A phenylalanine on a beta strand is the landmark of this site on the GGDEF domain of SAV0746, an uncharacterized membrane protein from Staphylococcus aureus. The surrounding strands offer both aliphatic and polar side chains, and a nearby helix adds a second phenylalanine and charges of both signs.

Target sequence: QSIALLLIDIDGFKDVNDTYSHKSGDAVLKQMSQLLKNYVPNQFKIFRNGGEEFSVVIHNYSLDQSVKLAENIRSGVEKSSFHLPNKEVIKLSVSIGVGYLTDDDPKSQRKVFKDADDMVHVAKNQGRNKVMFNPI

Starting design, a helical minibinder of 90 residues: DLLERLVEAVADPDNREEAGRLFQEFKEKYGAEAGKNLYFIMVIAAGLGNLERLELILDTYDEVREEHPDWSMKEVLDELDDRLDELFSQ

The predicted pose of the binder on its target:
């Protein structure tokens, strides 16, 4: 009985709004949502936390399986093209932090969030476009 | 009704604009630190399909604040963690 939380943050999202428009940012978010639905198994919930951040709650995966799913998402976003209202096509990436908790870890689910959040910041500080997690 | 809206937003991934608005409302109601933590605790519970836990999470937070109005937010959240671990280990 394991829980993983993926926090997914779109790299350079503010630059999309600043360079193109808020409507372009909205188009990116809509396309990102569809991409996530394509990569995330149907039993797991996807949430938009606001701005350019999404989360995925994963249950009964190992840490390795959760990280692999996160890497599939990262790679899928990197390979995708995003279509803006002005007909331009852009490339984006995501930074993903993974938090993980098992049944033999009695700490609260808040730790899962804190770990994922910390790892997003690490990913961004280490050059973006990567998945970060605490090894067990 | 904040709870009802949260249940609808968290259960329906296509209602993503409502979820983002609810995140901000949590921060306004409970403060930035507590609201952010409560939101994600509830998101995790909802993502696991444990919708019956959402009201209990908020009630437990309120209990800790009432019992310890002068505790730091760290102390409040640590106590919340302990109580939720006990409640949900059943």
């Amino acid at each position: 009985q394991s829980i993983a939380l993926l926090l997914i943050d779109i790299d350079g999202f503010k630059d999309v709004n600043d360079t193109y428009s808020h409507k372009s940012g909205d188009a990116v978010l809509k396309q990102m949502s569809q991409l996530l639905k394509n990569y995330v198994p149907n039993q797991f919930k996807i949430f938009r936390n606001g701005g350019e951040e999404f989360s995925v709650v994963i249950h009964n995966y190992s840490l390795d399986q959760s990280v692999k799913l996160a890497e599939n998402i990262r790679s899928g976003v990197e390979k995708s093209s995003f279509h803006l209202p002005n007909k331009e096509v852009i490339k984006l990436s995501v930074s993903i932090g993974v938090g993980y908790l098992t049944d033999d870890d009695p700490k609260s689910q808040r730790k899962v969030f804190k770990d994922a959040d910390d790892m997003v910041h690490v990913a961004k500080n280490q050059g973006r476009n990567k998945v970060m997690f605490n090894p067990i | 009704d904040l709870l009802e809206r949260l249940v609808e937003a968290v259960a329906d991934p296509d209602n993503r604009e409502e979820a983002g608005r609810l995140f901000q409302e949590f921060k306004e109601k409970y403060g930035a630190e507590a609201g952010k933590n409560l939101y994600f605790i509830m998101v995790i519970a909802a993502g696991l399909g444990n919708l019956e836990r959402l009201e209990l999470i908020l009630d437990t937070y309120d209990e800790v604040r009432e019992e310890h109005p002068d505790w730091s937010m760290k102390e409040v959240l640590d106590e919340l963690d302990d109580r939720l671990d006990e409640l949900f280990s059943q």

Every structure here is modelled, and every effect on binding is a computed judgment of that structure, not a measurement. Each round makes swaps in the parent, the best binder so far.

At the start, binder helix 3 supplies most of the contacts. Its Phe40 lies against target Leu7, Asn49 and Phe113, and its Val43 against the landmark, target Phe47. On helix 5, binder Asp78 and Asp81 pair with target Arg110.

## Round 1: V7F and L56E

Swapping in V7F on helix 1 and L56E on helix 4 is expected to hurt badly. Neither original residue steadily touches the target, and the variant cannot be placed with confidence. The contacts do not explain this, though the binder's own packing may suffer.

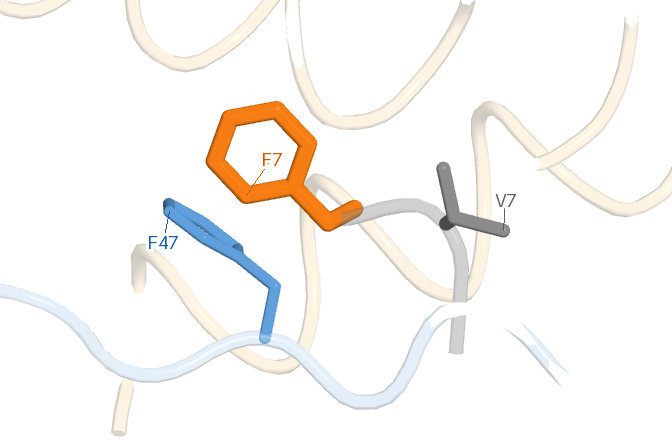
V7F near target Phe47, with the parent laid onto the new pose; in close-ups the old side chain is gray, the new one orange and the target's residues blue. Each close-up shows one of several predicted models, with close polar atoms joined by dashes; the description keeps to bonds found in a majority of the models.

## Round 2: R16E, K36Y and G47S

R16E on helix 2, with K36Y and G47S on helix 3, is expected to hurt. Binder Glu16 stays against target Arg48 and adds a hydrogen bond to target Ser33. Binder Tyr36 trades a salt bridge with target Asp117 for a hydrogen bond to target Glu53. Binder Ser47 presses on target Phe47 and Val57, which glycine only grazes. The pose shifts and binder Phe40 leaves target Leu7 for other neighbours, perhaps because the serine needs room.

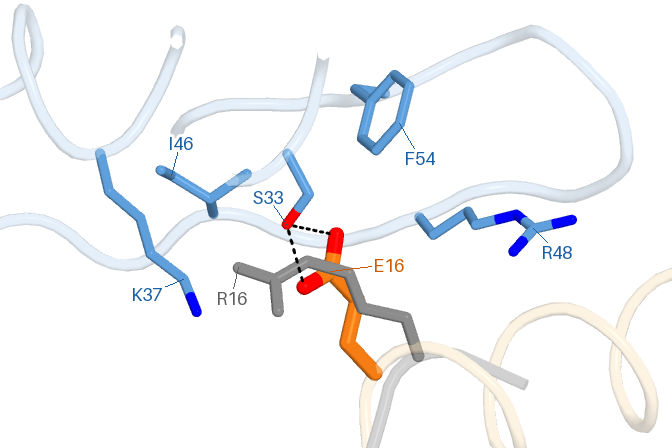
R16E with target Ser33, Lys37, Ile46, Arg48 and Phe54.

## Round 3: V10F, K36Y and G47A

Together, V10F, K36Y and G47A are expected to hurt a great deal. In the parent, Val10 on helix 1 rests on target Phe47, Gly47 skims the same ring, and Lys36 pairs with target Asp117. Crowding the ring or losing the charge could be responsible, but there is no reliable pose to check.

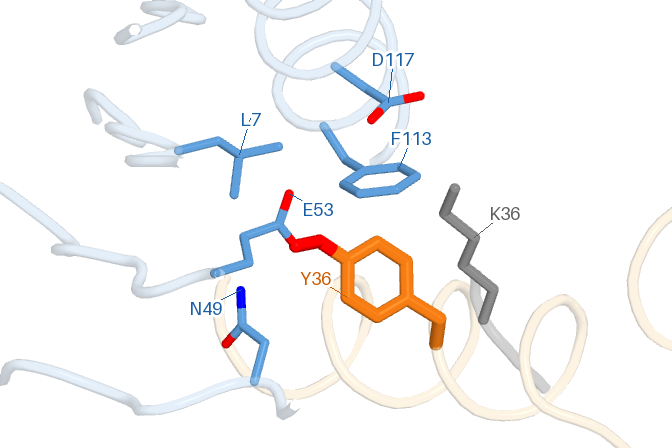
K36Y with target Leu7, Asn49, Glu53, Phe113 and Asp117.

## Round 4: D81V and L87E

The helix 5 swaps D81V and L87E are expected to hurt severely. Binder Asp81 hydrogen-bonds to target Ser108 and forms a salt bridge with target Arg110, and valine can do neither. Binder Leu87 has no lasting target contact. Losing those polar links is a plausible cause, though the variant's position is uncertain.

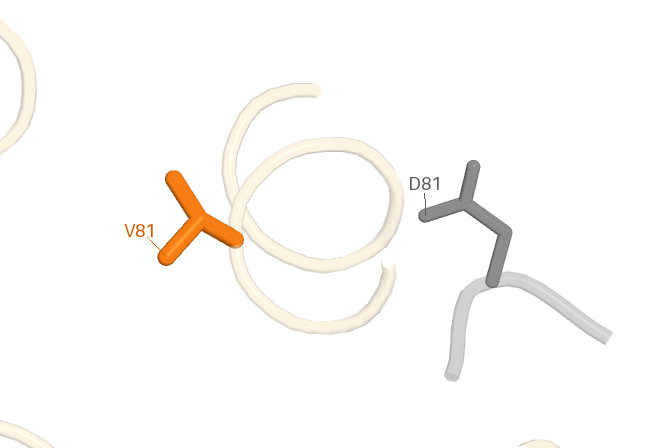
D81V, with the parent laid onto the new pose and no target residue near enough to draw.

## Round 5: N37E and F40Y

On helix 3, N37E with F40Y is expected to hurt. Where binder Asn37 simply leans on target Arg110, glutamate forms salt bridges with target Arg110 and Lys114. Binder Tyr40 keeps the old ring's neighbours and hydrogen-bonds to target Asn49 and Glu53. These added contacts do not explain the outcome; possibly they fail to repay the cost of stripping water from polar groups.

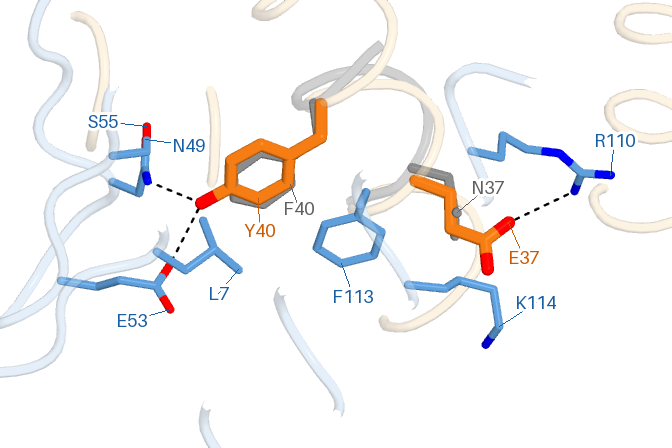
F40Y and N37E with target Leu7, Asn49, Glu53, Arg110, Phe113 and Lys114.

## Round 6: F40Y and R53K

Pairing F40Y with R53K on helix 4 is expected to hurt heavily. Binder Arg53 only brushes target Gln109, and the variant has no dependable pose. Both Tyr40 designs fall behind, suggesting that this partly hydrophobic spot disfavors a hydroxyl, although neither tests it alone.

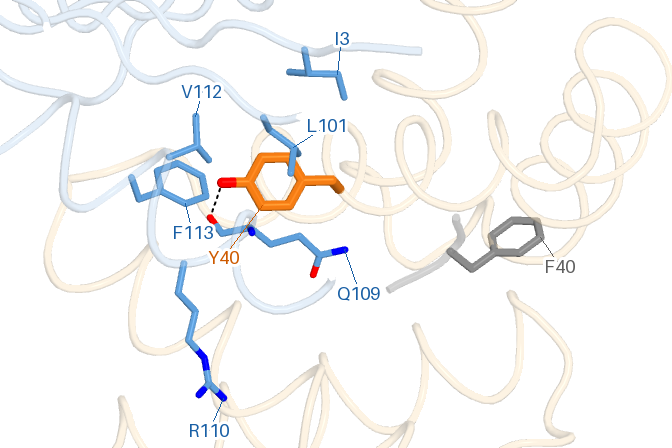
F40Y, with the parent laid onto the new pose, near target Ile3, Leu101, Gln109, Arg110, Val112 and Phe113.

## Round 7: D14W, R16D and I44L

D14W in a loop, R16D on helix 2 and I44L on helix 3 are expected to make little difference. Binder Trp14 gives up the salt bridge to target Lys37, and binder Asp16 hardly reaches target Arg48. Binder Leu44 keeps target Gln109 while exchanging target Val112 for Val57. The pose shifts, and new hydrogen bonds elsewhere may offset the losses. The starting design remains the parent.

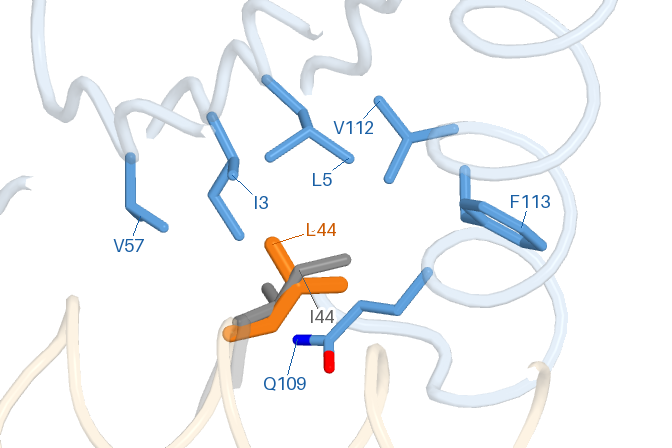
I44L with target Ile3, Leu5, Val57, Gln109, Val112 and Phe113.

## Round 8: I41A, D81V and L87E

Combining I41A on helix 3 with D81V and L87E is expected to help, and all three swaps carry forward. Binder Ile41 lies against target Arg110, whereas alanine merely grazes target Gln109. Binder Val81 touches target Arg110 without the former polar bonds, and binder Glu87 makes no steady contact. The pose shifts, letting binder Gln24 hydrogen-bond to the backbone of target Asn49.

This design differs from round 4 only by I41A, so that swap accounts for the reversal in this background. The smaller side chain may let the binder settle differently against the target helix.

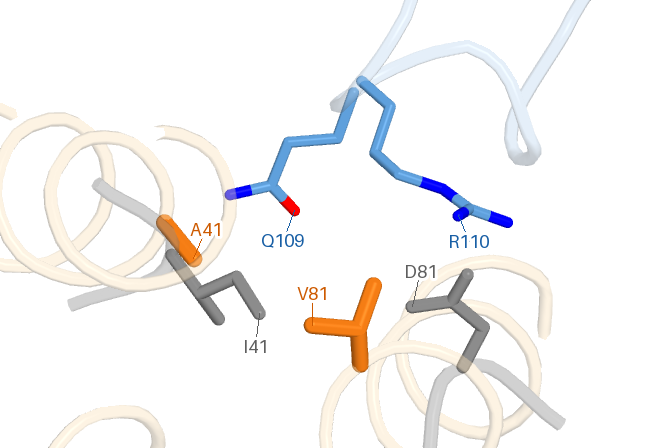
D81V and I41A, with the parent laid onto the new pose, beside target Gln109 and Arg110.

## Round 9: A34I and L51E

A34I on helix 3 and L51E on helix 4 are expected to help, and both join the parent. Neither position steadily contacts the target before or after. Elsewhere, binder Arg53 gains a hydrogen bond to target Gln109, and binder Val81 leaves target Arg110. The benefit is presumably indirect and cannot be assigned to either swap.

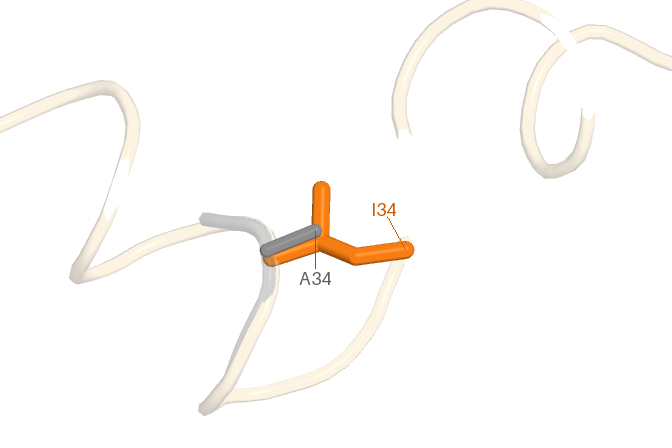
A34I, with no target residue near enough to draw.

## Round 10: R16Q and D82Y

The pair R16Q and D82Y is expected to help slightly and is kept. In the parent, Arg16 sits against target Lys45, bringing two positive charges together. Neutral glutamine instead rests on target Phe47 and hydrogen-bonds to the backbone of target Arg48, while binder Val10 regains target Phe47. On helix 5, binder Tyr82 loses the aspartate's faint contact with target Arg110. Relief of repulsion is a reasonable explanation, though R16Q is not tested alone.

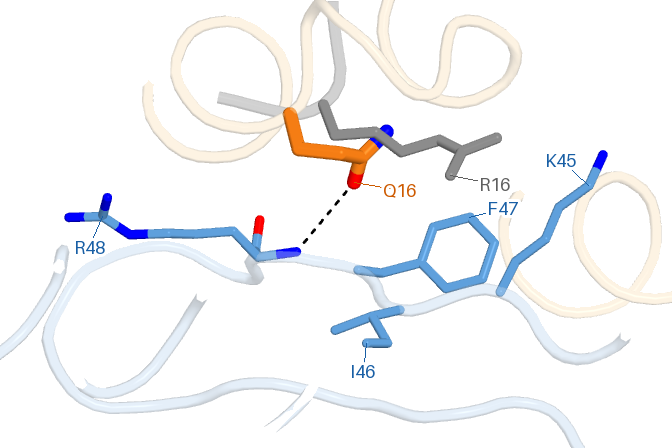
R16Q with target Lys45, Ile46, Phe47 and Arg48.

## Round 11: Q16N, F23L and Q24R

Three helix 2 swaps, Q16N, F23L and Q24R, are expected to hurt sharply. Binder Asn16 retains the glutamine's contacts and also bonds to the backbone of target Ile46. Binder Leu23 still touches target Asn49, but binder Arg24 loses the hydrogen bond to that residue's backbone. Salt bridges also disappear from binder Glu17 to target Arg48 and from binder Lys36 to target Asp117. Together these losses may outweigh the new contacts.

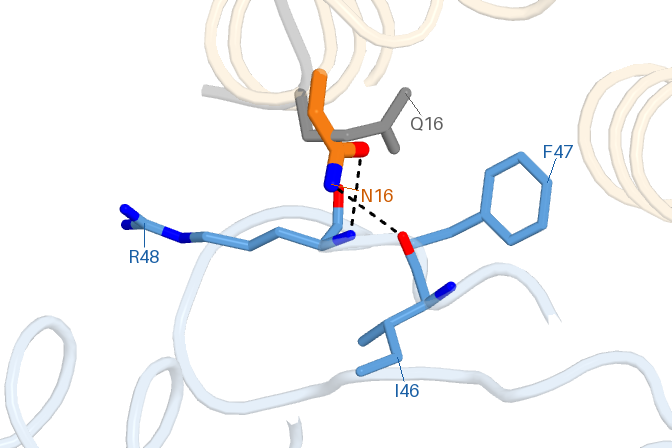
Q16N with target Ile46, Phe47 and Arg48.

## Round 12: I44L and G47F

With I44L and G47F, the change to helix 3 is expected to hurt greatly. Binder Ile44 meets target Ile3 and Gln109, while binder Gly47 lightly touches target Lys45, Phe47, Val57 and His59. No trustworthy pose emerges. Since I44L is tolerated in round 7, on a different parent, the likelier cause is a ring where little space exists.

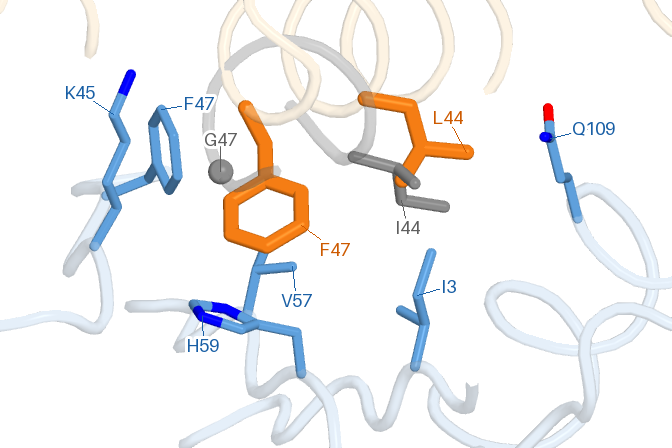
G47F and I44L with target Ile3, Lys45, Phe47, Val57, His59 and Gln109.

## Round 13: F40G, G47W and S89F

F40G and G47W, plus S89F in the binder's tail, are expected to hurt badly. Glycine removes the ring that spans target Leu5, Leu7, Asn49 and Phe113, and can destabilize a helix. Tryptophan adds bulk facing target Phe47, while binder Ser89 has only glancing contact with target Pro106 and Ser108. The pose is unresolved, and either helix 3 swap could be to blame.

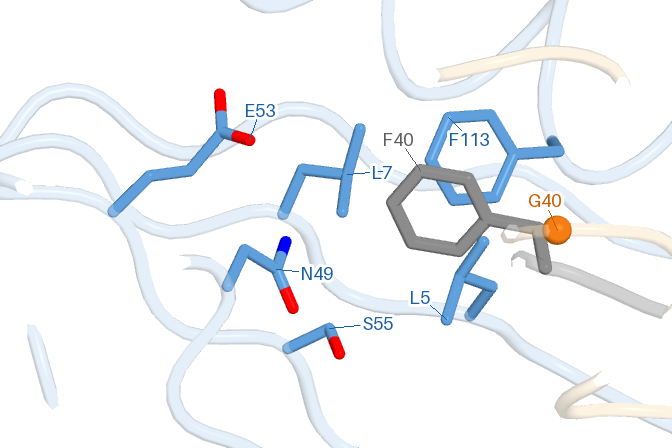
F40G with target Leu5, Leu7, Asn49, Glu53, Ser55 and Phe113.

## Round 14: K36Y, M42I and S89D

The combination of K36Y, M42I and S89D is expected to hurt. Binder Tyr36 stays on target Phe113 but cannot form the salt bridge to target Asp117. Binder position 42, on helix 3, has no steady target contact either way, and binder Asp89 gains a hydrogen bond to the backbone of target Ser108. Binder Glu17 also loses its bridge to target Arg48, so weaker charge pairing may contribute.

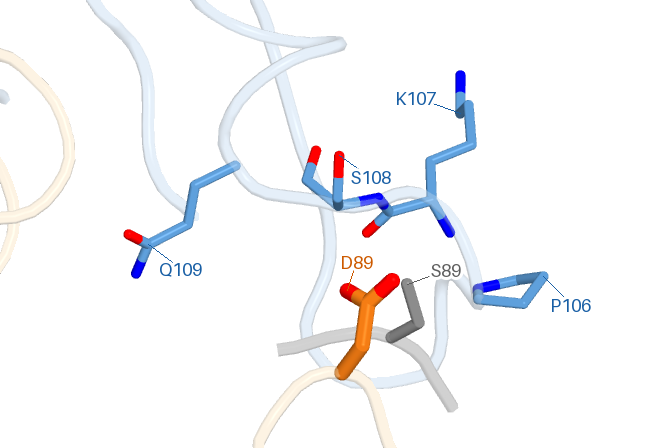
S89D with target Pro106, Lys107, Ser108 and Gln109.

## Round 15: Q16E, L48E and S89N

Q16E, L48E and S89N are expected to leave binding about unchanged, so the parent stays. Binder Glu16 leaves target Phe47 and Arg48 for a hydrogen bond to target Ser33. On helix 3, binder Glu48 keeps target Ile3 but loses target Val57 and His59. Binder Asn89 gains a backbone hydrogen bond with target Lys107. Binder Lys36 loses its salt bridge, but new bridges from binder Glu33 to target Arg110 and Lys114 may compensate.

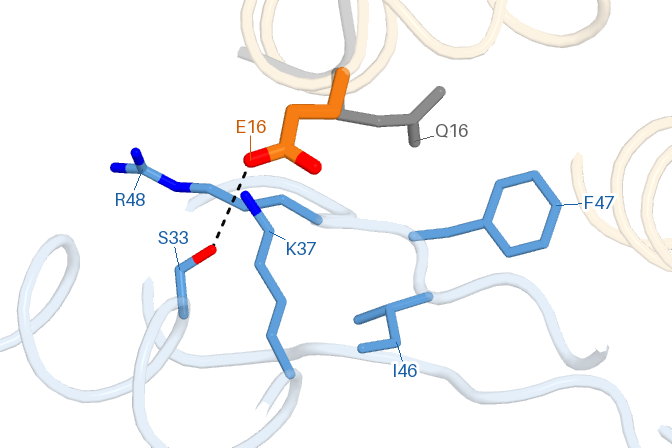
Q16E with target Ser33, Lys37, Ile46, Phe47 and Arg48.

## The resulting design

The best design comes from round 10 and is predicted to bind far better than the start. It carries R16Q, A34I, I41A, L51E, D81V, D82Y and L87E.

Final sequence: DLLERLVEAVADPDNQEEAGRLFQEFKEKYGAEIGKNLYFAMVIAAGLGNEERLELILDTYDEVREEHPDWSMKEVLDELVYRLDEEFSQ

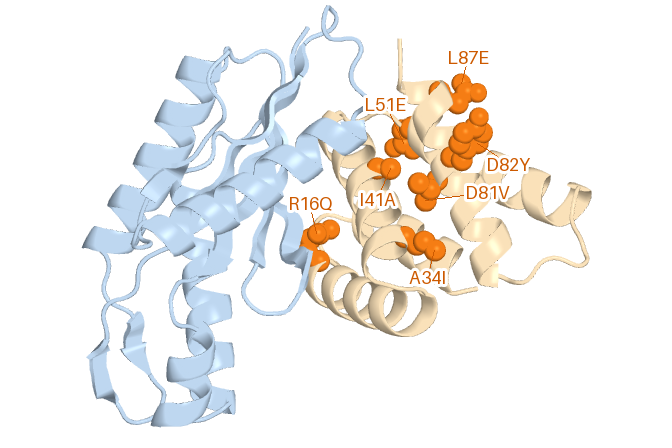
The whole final complex, with the target pale blue, the binder pale orange and side chains that differ from the start as orange spheres.

The predictions favor a binder that lays helix 3 closely across the target's strands, though grouped swaps make most single-position preferences inferences. Binder position 40 suits phenylalanine, with tyrosine and glycine both disfavored. Binder Val10 and Val43 cover target Phe47, while binder Ile44 and Leu48 extend the hydrophobic patch and appear more tolerant of change. Small residues matter too: alanine is favored at binder position 41 alongside Val81 and Glu87, and every design replacing binder Gly47 fares worse.

Around this core, the favored design uses binder Gln16, Gln24 and Tyr39 to hydrogen-bond to the backbone of target Arg48 and Asn49. Binder Glu17, Lys36 and Asp85 supply opposite charges to target Arg48, Asp117 and Arg110, respectively. The predictions argue against tyrosine at binder position 36, more mildly against a positive charge beside target Lys45, and most consistently against altering binder Phe40 or adding any of the tested side chains at binder Gly47.